Designing a nanobody against XerD

The target is the site-specific recombinase XerD from Thermaerobacter subterraneus: MEAAILRFLKSLEAQGRSASTLKAYRWWLGRYARWCEEAGVDFRKASYQDMERFRDWLVAQGIQPQSRRQTITAVRSFYDFLAREGEVPANPVPRGLR

The starting nanobody, numbered sequentially along its chain: QVQLVESGGGLAKPGGSLRLSCVATGTINTESVSGWYRQAPGKDRELVAEIFFGGIRIYADSVKGRFTISRDDAKNAVYLQMSDLKSEDTAVYYCNIEDFDDGGPAGDFDTYWGQGTRVTVSS

Co-folded model of the target and the binder:
């Protein structure tokens, strides 16, 4: 998963995103990486239900709504990249997941 | 109060190895970013390596393939395994922890620095 995240961040850098934005994405995606490890989720095979379980986990940790939205947005952007690169068949993050 | 205690510095020969350790006293959030920075005489302090709580690691180009950062959250510790040491690696090495609130880098966070541990690489 780390290698995939680093490729995604390199693509954002090439698009002109700032160093502070890249650091924030590394931080938000760190939550998802940690959750996948603890939950035994293979990120390349993550389902719609896995994304809802991740959101529920964020809520259970007491993470505030704004921070949850930023985290989920980062995960959605990551999967958009993976789908464009053909590394996953489609983005598993539901539209409107909060 | 969080304090960082560094160890493992010293004298090495070119091609040698050292392992730096940094242990935090007190409470650190698990969503922290830990890193090693170095400052050689007459130069600015530079990032050597960072590790994010999710395991994402960043290395300076000058150390890629030679240095490995790791963390042990149970011990509040971060490590830098240095291999294939070169004279240009001579510096004071500083441990750094950024302890973020819920907002991450966009929010508030505390920054902690160690006192430094000297690494000298000479033939």
């Amino acid at each position: 998963m780390e290698a995939a995240i680093l490729r995604f961040l390199k693509s954002l850098e090439a698009q002109g995103r700032s160093a502070s934005t890249l650091k924030a994405y590394r931080w938000w995606l760190g939550r998802y990486a940690r959750w996948c490890e603890e939950a035994g989720v293979d990120f390349r095979k993550a389902s719609y239900q896995d994304m809802e379980r991740f959101r529920d986990w964020l809520v259970a940790q007491g993470i505030q709504p704004q921070s949850r939205r930023q985290t989920i947005t980062a995960v959605r952007s990551f999967y958009d990249f993976l789908a464009r690169e053909g590394e996953v068949p489609a983005n598993p993050v539901p539209r409107g997941l909060r | 109060q969080v304090q960082l205690v560094e160890s493992g510095g010293g004298l090495a020969k070119p091609g040698g190895s050292l392992r730096l350790s940094c242990v935090a006293t007190g409470t650190i959030n698990t969503e922290s970013v830990s890193g090693w920075y170095r400052q050689a005489p007459g130069k600015d302090r530079e990032l050597v390596a960072e590790i994010f709580f999710g395991g994402i690691r960043i290395y300076a180009d000058s150390v890629k393939g030679r240095f490995t950062i790791s963390r042990d959250d149970a011990k509040n510790a971060v490590y830098l395994q240095m291999s294939d040491l070169k004279s240009e690696d001579t510096a004071v090495y500083y441990c750094n922890i950024e302890d973020f609130d819920d907002g991450g880098p966009a929010g508030d966070f505390d920054t902690y620095w160690g006192q430094g541990t000297r690494v000298t690489v000479s033939s």

Every structure and binding outcome here is a prediction from a modeled interface, not a measurement.

1. Binder Gly54, in CDR2, grazes target Gly30, Ala33 and Arg34, while Asp101, in CDR3, brushes target Trp27. Would mutating Gly54 to Arg and Asp101 to Tyr give better or worse binding than the start? Result: far worse, as predicted. Arg54 forms a salt bridge with target Glu37, but Tyr101 finds no lasting partner, and binder Glu31 and Asp102 loosen their hold on target Arg31. Either mutation could be responsible.

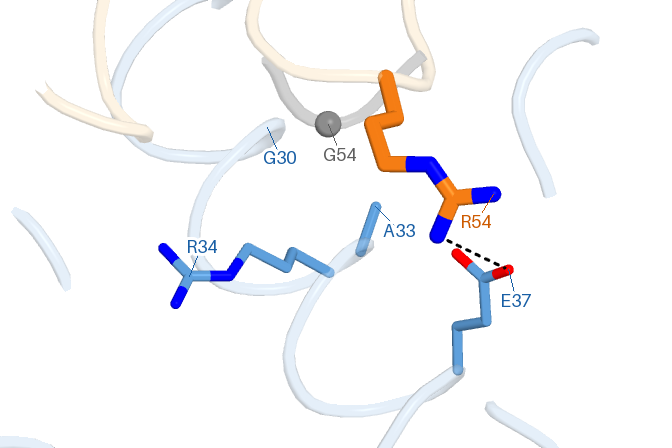
Gly54 to Arg near target Gly30, Ala33, Arg34 and Glu37, with the old side chain gray, the new one orange and target residues blue. Here and below, any dashes link polar atoms that lie close in one sampled model; the discussion ignores those that don't recur across predictions.

2. Returning to Asp101, and to binder Ala106, which skims target Gln70: do Asp101 to Ile and Ala106 to His disrupt association? Result: no, predicted association is about the same. Neither new side chain makes firm contact. Binder Gly103 gains backbone hydrogen bonds to target Arg31 and Ser67, perhaps offsetting bonds lost by Glu31 and Asp102.

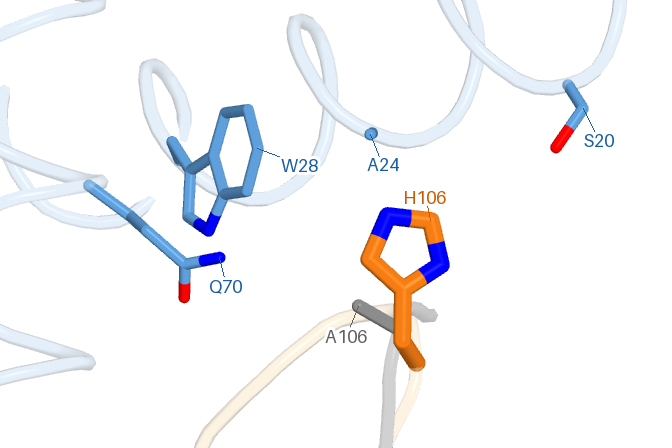
Ala106 to His with target Ser20, Ala24, Trp28 and Gln70.

3. Binder Thr30, in CDR1, has no consistent target contact. Does Thr30 to Arg help or hurt? Result: neither, in the model. Arg30 sits near the like-charged target Arg34, but this peripheral position may leave it room to avoid much repulsion.

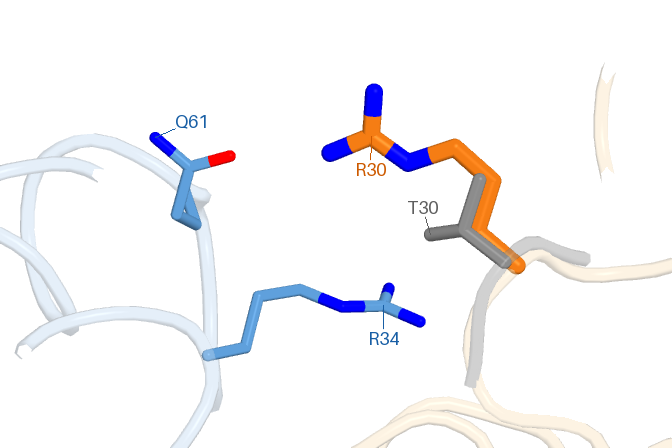
Thr30 to Arg with target Arg34 and Gln61.

4. Binder Phe53 lies against target Trp27, Gly30 and Arg31, and Phe100 also rests on Trp27. With Phe53 to Trp and Phe100 to Trp, does the nanobody hold on as well as before? Result: no, it is expected to hold on less well. Trp100 keeps its partner, but Trp53 trades target Trp27 for Arg34, and binder Asp102 stops nestling against target Ile63 and Gln64. The larger rings together may crowd this helix face.

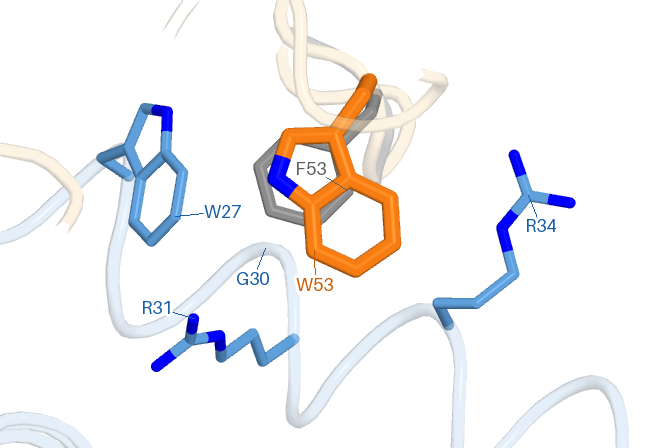
Phe53 to Trp with target Trp27, Gly30, Arg31 and Arg34.

5. Binder Asp102 forms a salt bridge with target Arg31, backbone hydrogen bonds with Arg31, Ser67 and Gln64, and close contacts with Ile63 and Gln64. Would Asp102 to Glu bind better or worse than the running best? Result: better in the prediction, and it is carried forward. Glu102 keeps the hydrogen bonds, though the salt bridge goes. Its extra carbon may ease the reach to the target's Gln64 loop, but the contacts alone do not explain the gain.

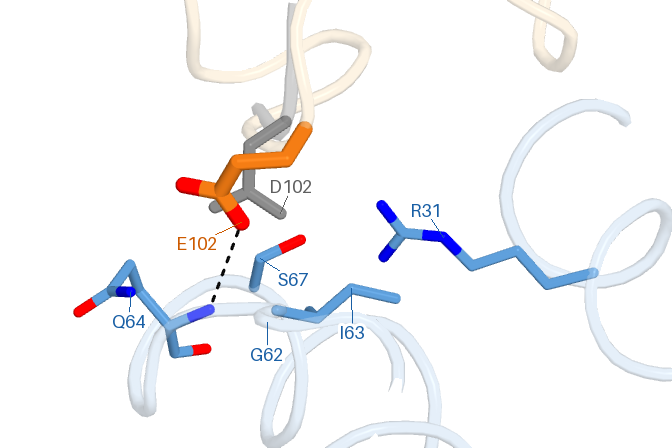
Asp102 to Glu with target Arg31, Ile63, Gln64 and Ser67.

6. Binder Phe100 leans on target Trp27, and Glu102 bonds to target Arg31, Gln64 and Ser67. Do Phe100 to Val and Glu102 to Tyr disrupt association? Result: yes, severely, by prediction. No reliable bound arrangement emerges. Removing a ring and replacing an acid with a bulky aromatic may undermine both of these CDR3 footholds.

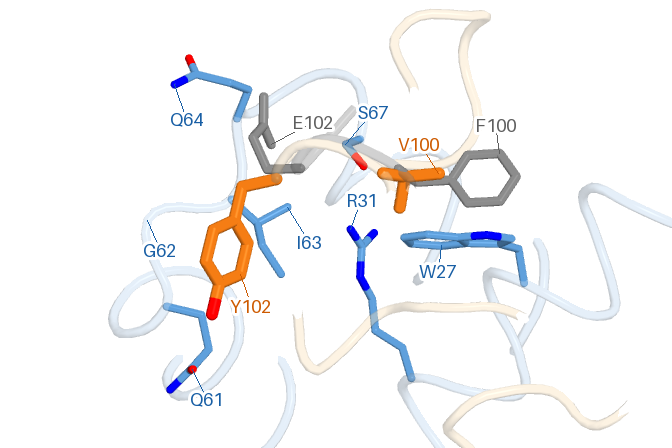
Phe100 to Val and Glu102 to Tyr with target Trp27, Arg31, Gln64 and Ser67.

7. Binder Gly104 only brushes target Trp27. Does Gly104 to Leu help or hurt? Result: it hurts predicted binding badly. Leu104 finds no stable contact, while binder Glu50 and Phe52 lose target Lys23 and Ile56 loses target Arg26. Glycine permits backbone shapes that leucine resists, so a reshaped CDR3 may shift the whole nanobody.

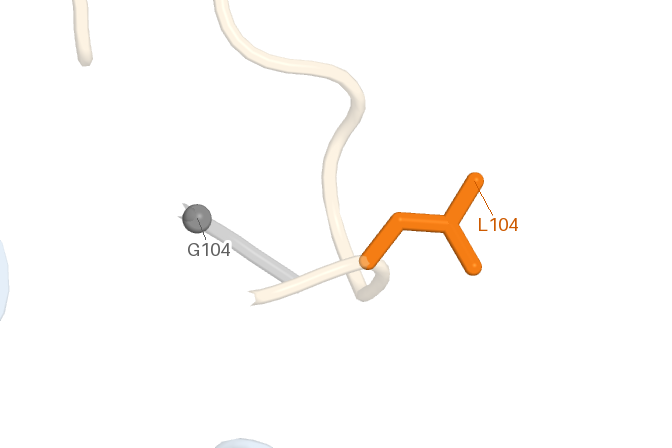
Gly104 to Leu, with the old binder laid onto the new pose and no target residue close enough to draw.

8. Binder Phe53 now covers target Trp27, Gly30, Arg31 and Arg34, and Pro105 sits against target Ala24, Trp27 and Trp28. After Phe53 to Asp and Pro105 to Gly, is the hold as good? Result: no, the modeled hold is far weaker. Asp53 keeps only Arg34, now with a salt bridge, and Gly105 drops out of contact. The charge pair probably cannot repay the lost nonpolar surface and proline's rigidity.

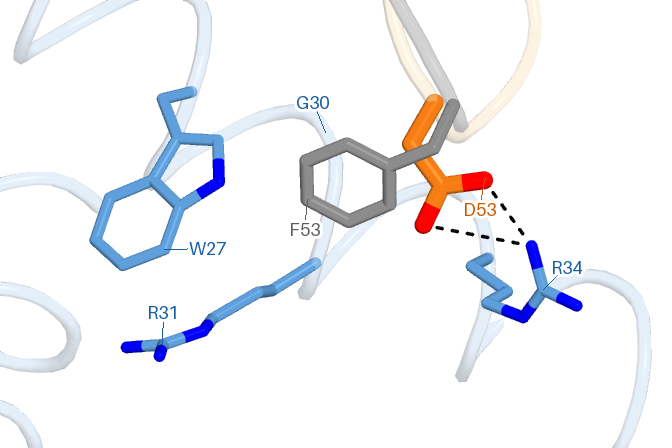
Phe53 to Asp with target Trp27, Gly30, Arg31 and Arg34.

9. Binder Glu31 lies against target Trp27, makes a backbone hydrogen bond with it and pairs with target Arg31. Binder Gly103 skims target Ser67 and Gln70. Would Glu31 to Ser with Gly103 to Lys bind better or worse? Result: predicted to be worse. Ser31 keeps Trp27 but loses Arg31, and Lys103 adds only glancing contact. Trading away negative charge and adding positive charge likely suits this arginine-rich surface poorly.

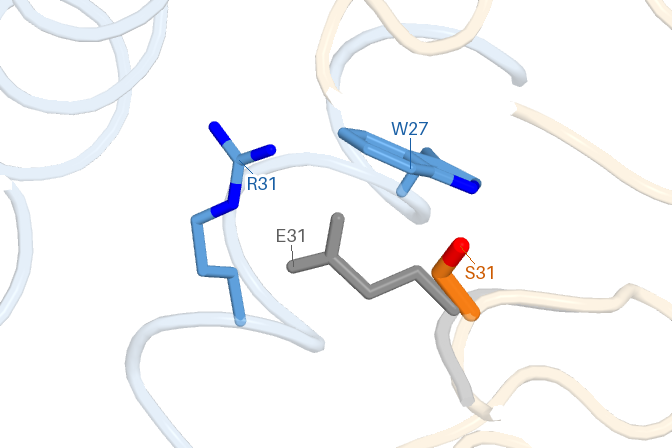
Glu31 to Ser with target Trp27 and Arg31.

10. Binder Phe53 and Phe100 both touch target Trp27, with Phe53 extending along the helix to Arg34. Do Phe53 to Leu and Phe100 to Tyr disrupt association? Result: no, predicted association improves, and both join the running best. Leu53 fits against target Gly30, Arg31 and Arg34, while Tyr100 stays on Trp27. A smaller hydrophobe may settle more easily over the glycine, though the pair shares the credit.

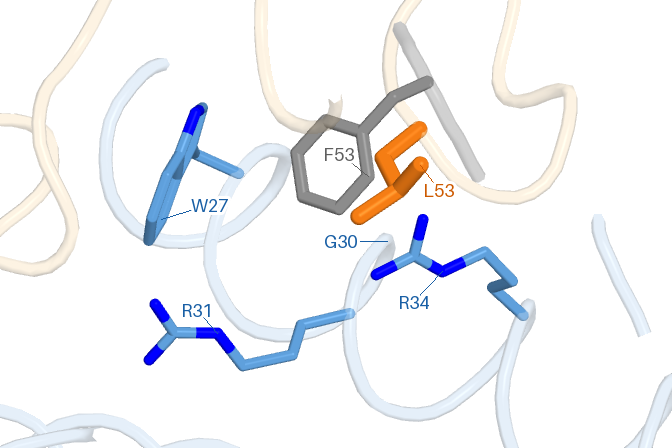
Phe53 to Leu with target Trp27, Gly30, Arg31 and Arg34.

11. In CDR2, Phe52 lies against target Lys23, Arg26 and Trp27, and Ile58 meets target Arg26. Do Phe52 to Tyr and Ile58 to Phe help or hurt? Result: they help in the model, and both are kept. Each retains its partners, while binder Ile56 gains target Leu29 and Leu53 lets go of target Arg31. Aromatic faces suit arginine's flat, charged end, so flanking Arg26 with rings may explain the gain.

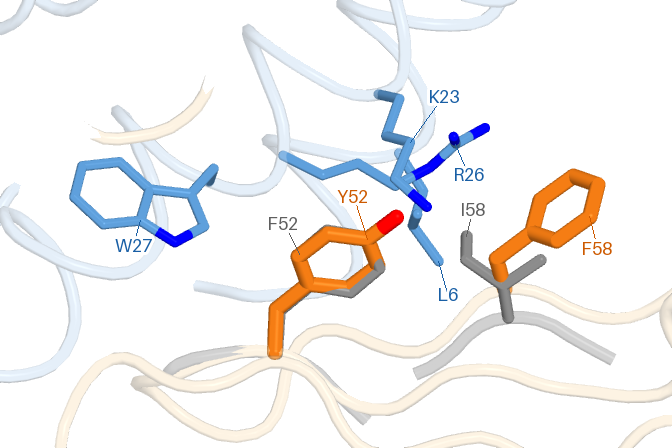
Phe52 to Tyr and Ile58 to Phe with target Leu6, Lys23, Arg26 and Trp27.

12. Binder Tyr52 and Tyr100 both contact target Trp27, and Tyr52 also covers Lys23 and Arg26. With Tyr52 to Val and Tyr100 to Glu, does the nanobody hold on as well? Result: no, predicted binding is far weaker. The model finds no convincing placement, plausibly because Trp27 loses its aromatic partners.

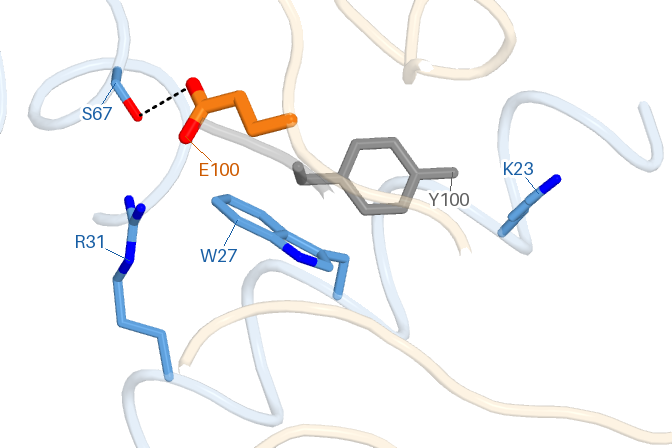
Tyr100 to Glu with target Lys23, Trp27, Arg31 and Ser67.

13. Binder Gly54 hovers by target Gly30, Ala33 and Arg34, while Glu102 engages target Arg31, Ile63, Gln64 and Ser67. Would Gly54 to Leu with Glu102 to Arg bind better or worse? Result: far worse, as computed. Leu54 reaches target Ala33 and Glu37, but binder Ile56 loses target Leu29 and Gly30. Arg102 keeps only the bond to Ser67, perhaps repelled by target Arg31.

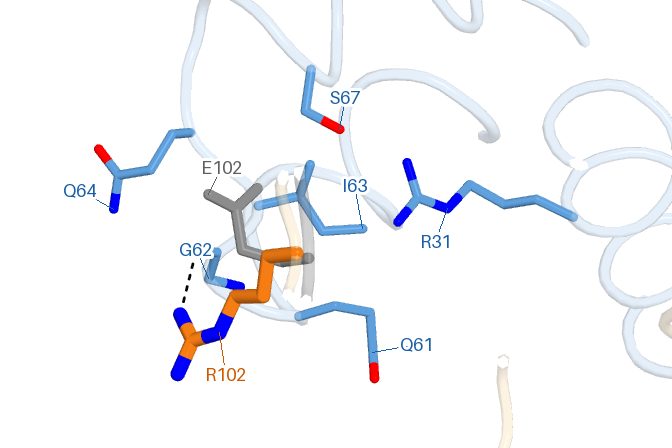
Glu102 to Arg with target Arg31, Ile63, Gln64 and Ser67.

14. Binder Gly54 still makes only light contact with the target helix. Does Gly54 to Arg, on its own, disrupt association? Result: yes, predicted association weakens. Arg54 touches target Ala33 and Arg34 and forms a salt bridge with Glu37, yet binder Ile56 again loses target Leu29 and Gly30. As with leucine, a sizable side chain here seems to prop CDR2 away from the helix.

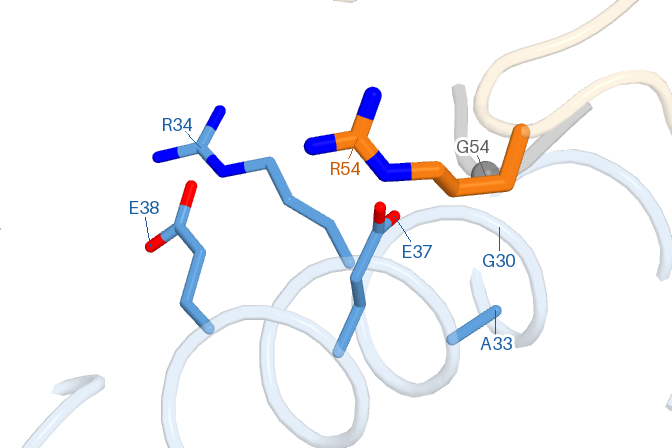
Gly54 to Arg with target Gly30, Ala33, Arg34 and Glu37.

15. Binder Tyr52 sits among target Lys23, Arg26 and Trp27. Does Tyr52 to Trp help or hurt? Result: it hurts greatly in the prediction. Trp52 touches the same residues, but binder Glu50 loses its salt bridge to target Lys23, and Glu31 gives up its hydrogen bond to target Trp27 while gaining a salt bridge to Arg34. The double ring probably forces its neighbors out of register.

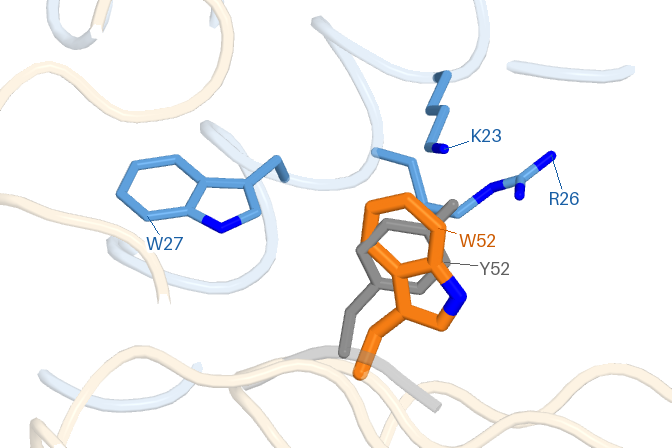
Tyr52 to Trp with target Lys23, Arg26 and Trp27.

16. Binder Glu31 links target Trp27 and Arg31, and Tyr52 meets Trp27 along with Lys23 and Arg26. After Glu31 to Tyr and Tyr52 to Asp, is the hold as good? Result: no, it is expected to be far weaker. No trustworthy complex emerges. Losing both a salt bridge and a central ring is a plausible cause, despite the positive charges available to Asp52.

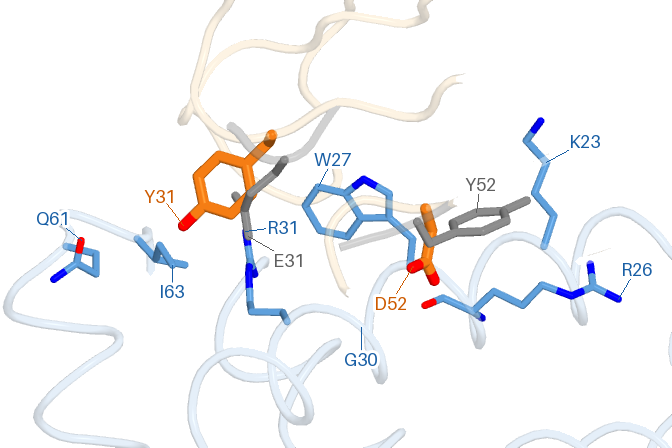
Glu31 to Tyr and Tyr52 to Asp, laid onto the earlier design's pose, with target Lys23, Arg26, Trp27 and Arg31.

17. Binder Ile56 nestles against target Ile5, Arg26, Leu29 and Gly30. Would Ile56 to Val bind better or worse? Result: neither, it is predicted to be about the same, and Ile56 stays. Val56 keeps Ile5 and Arg26, which may be the contacts that matter most. Losing Leu29 and Gly30 costs little here, so that loss alone is unlikely to explain the Gly54 results.

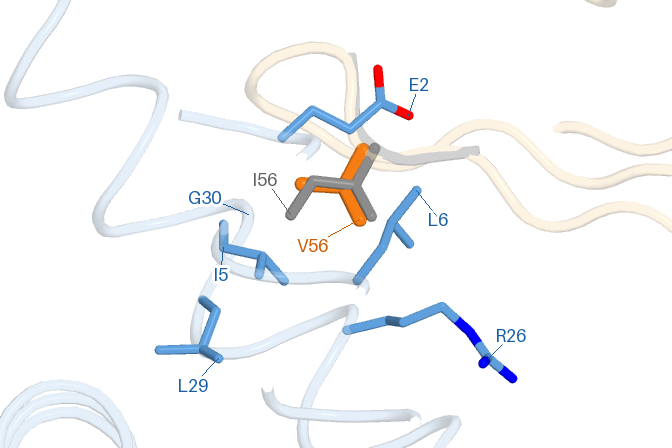
Ile56 to Val with target Ile5, Arg26, Leu29 and Gly30.

18. Binder Glu102 bonds to target Arg31, Gln64 and Ser67, while Gly103 grazes target Trp28 and Ser67. Do Glu102 to Pro and Gly103 to Ile disrupt association? Result: yes, modeled association weakens. Ile103 gains a backbone hydrogen bond to Gln64, but Pro102 merely skims that target loop, and binder Glu31 loses target Trp27. Both mutations restrict the backbone, which may pull CDR3 out of its bonding geometry.

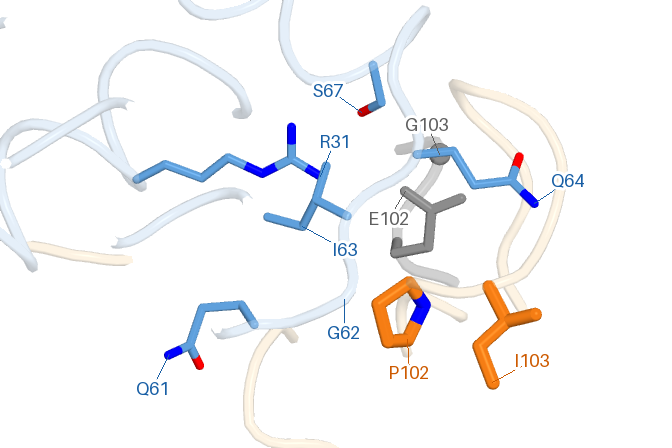
Glu102 to Pro and Gly103 to Ile with target Arg31, Ile63, Gln64 and Ser67.

The best design comes from round 11 and is predicted to bind far better than the start, with a confidently modeled interface. It carries Phe52 to Tyr, Phe53 to Leu, Ile58 to Phe, Phe100 to Tyr and Asp102 to Glu.

Its sequence: QVQLVESGGGLAKPGGSLRLSCVATGTINTESVSGWYRQAPGKDRELVAEIYLGGIRFYADSVKGRFTISRDDAKNAVYLQMSDLKSEDTAVYYCNIEDYDEGGPAGDFDTYWGQGTRVTVSS

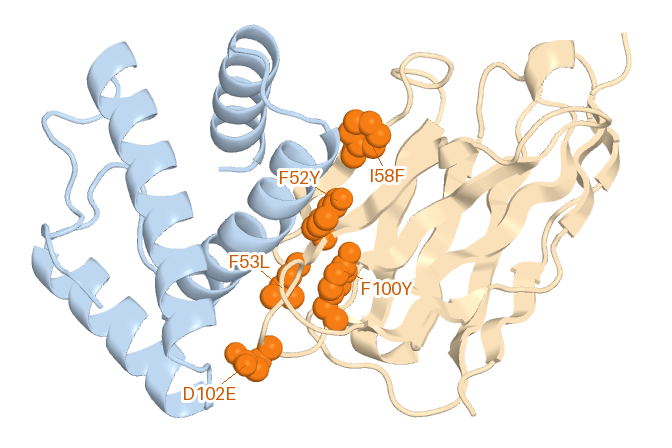
The final complex, with the target pale blue, the binder pale orange and the side chains that differ from the start as orange spheres.

The predictions favor a binder that surrounds target Trp27 with single aromatic rings at binder positions 52 and 100, supported by Pro105. They favor moderate hydrophobes at 53 and 56 along the same target helix, and a ring at 58 against target Arg26. Around this core, binder Glu31 pairs with target Arg31, Glu50 and Glu98 with target Lys23, and Arg57 with target Glu2. Glutamate is preferred at binder 102, which reaches target Arg31, Gln64 and Ser67.

The predictions argue against tryptophan at binder 52 and against replacing Gly54 or Gly104 with large side chains. On the weaker evidence of paired mutations, they also discourage removing the rings at 52 and 100, losing the acids at 31 and 102, or adding salt bridges at the expense of nonpolar contact.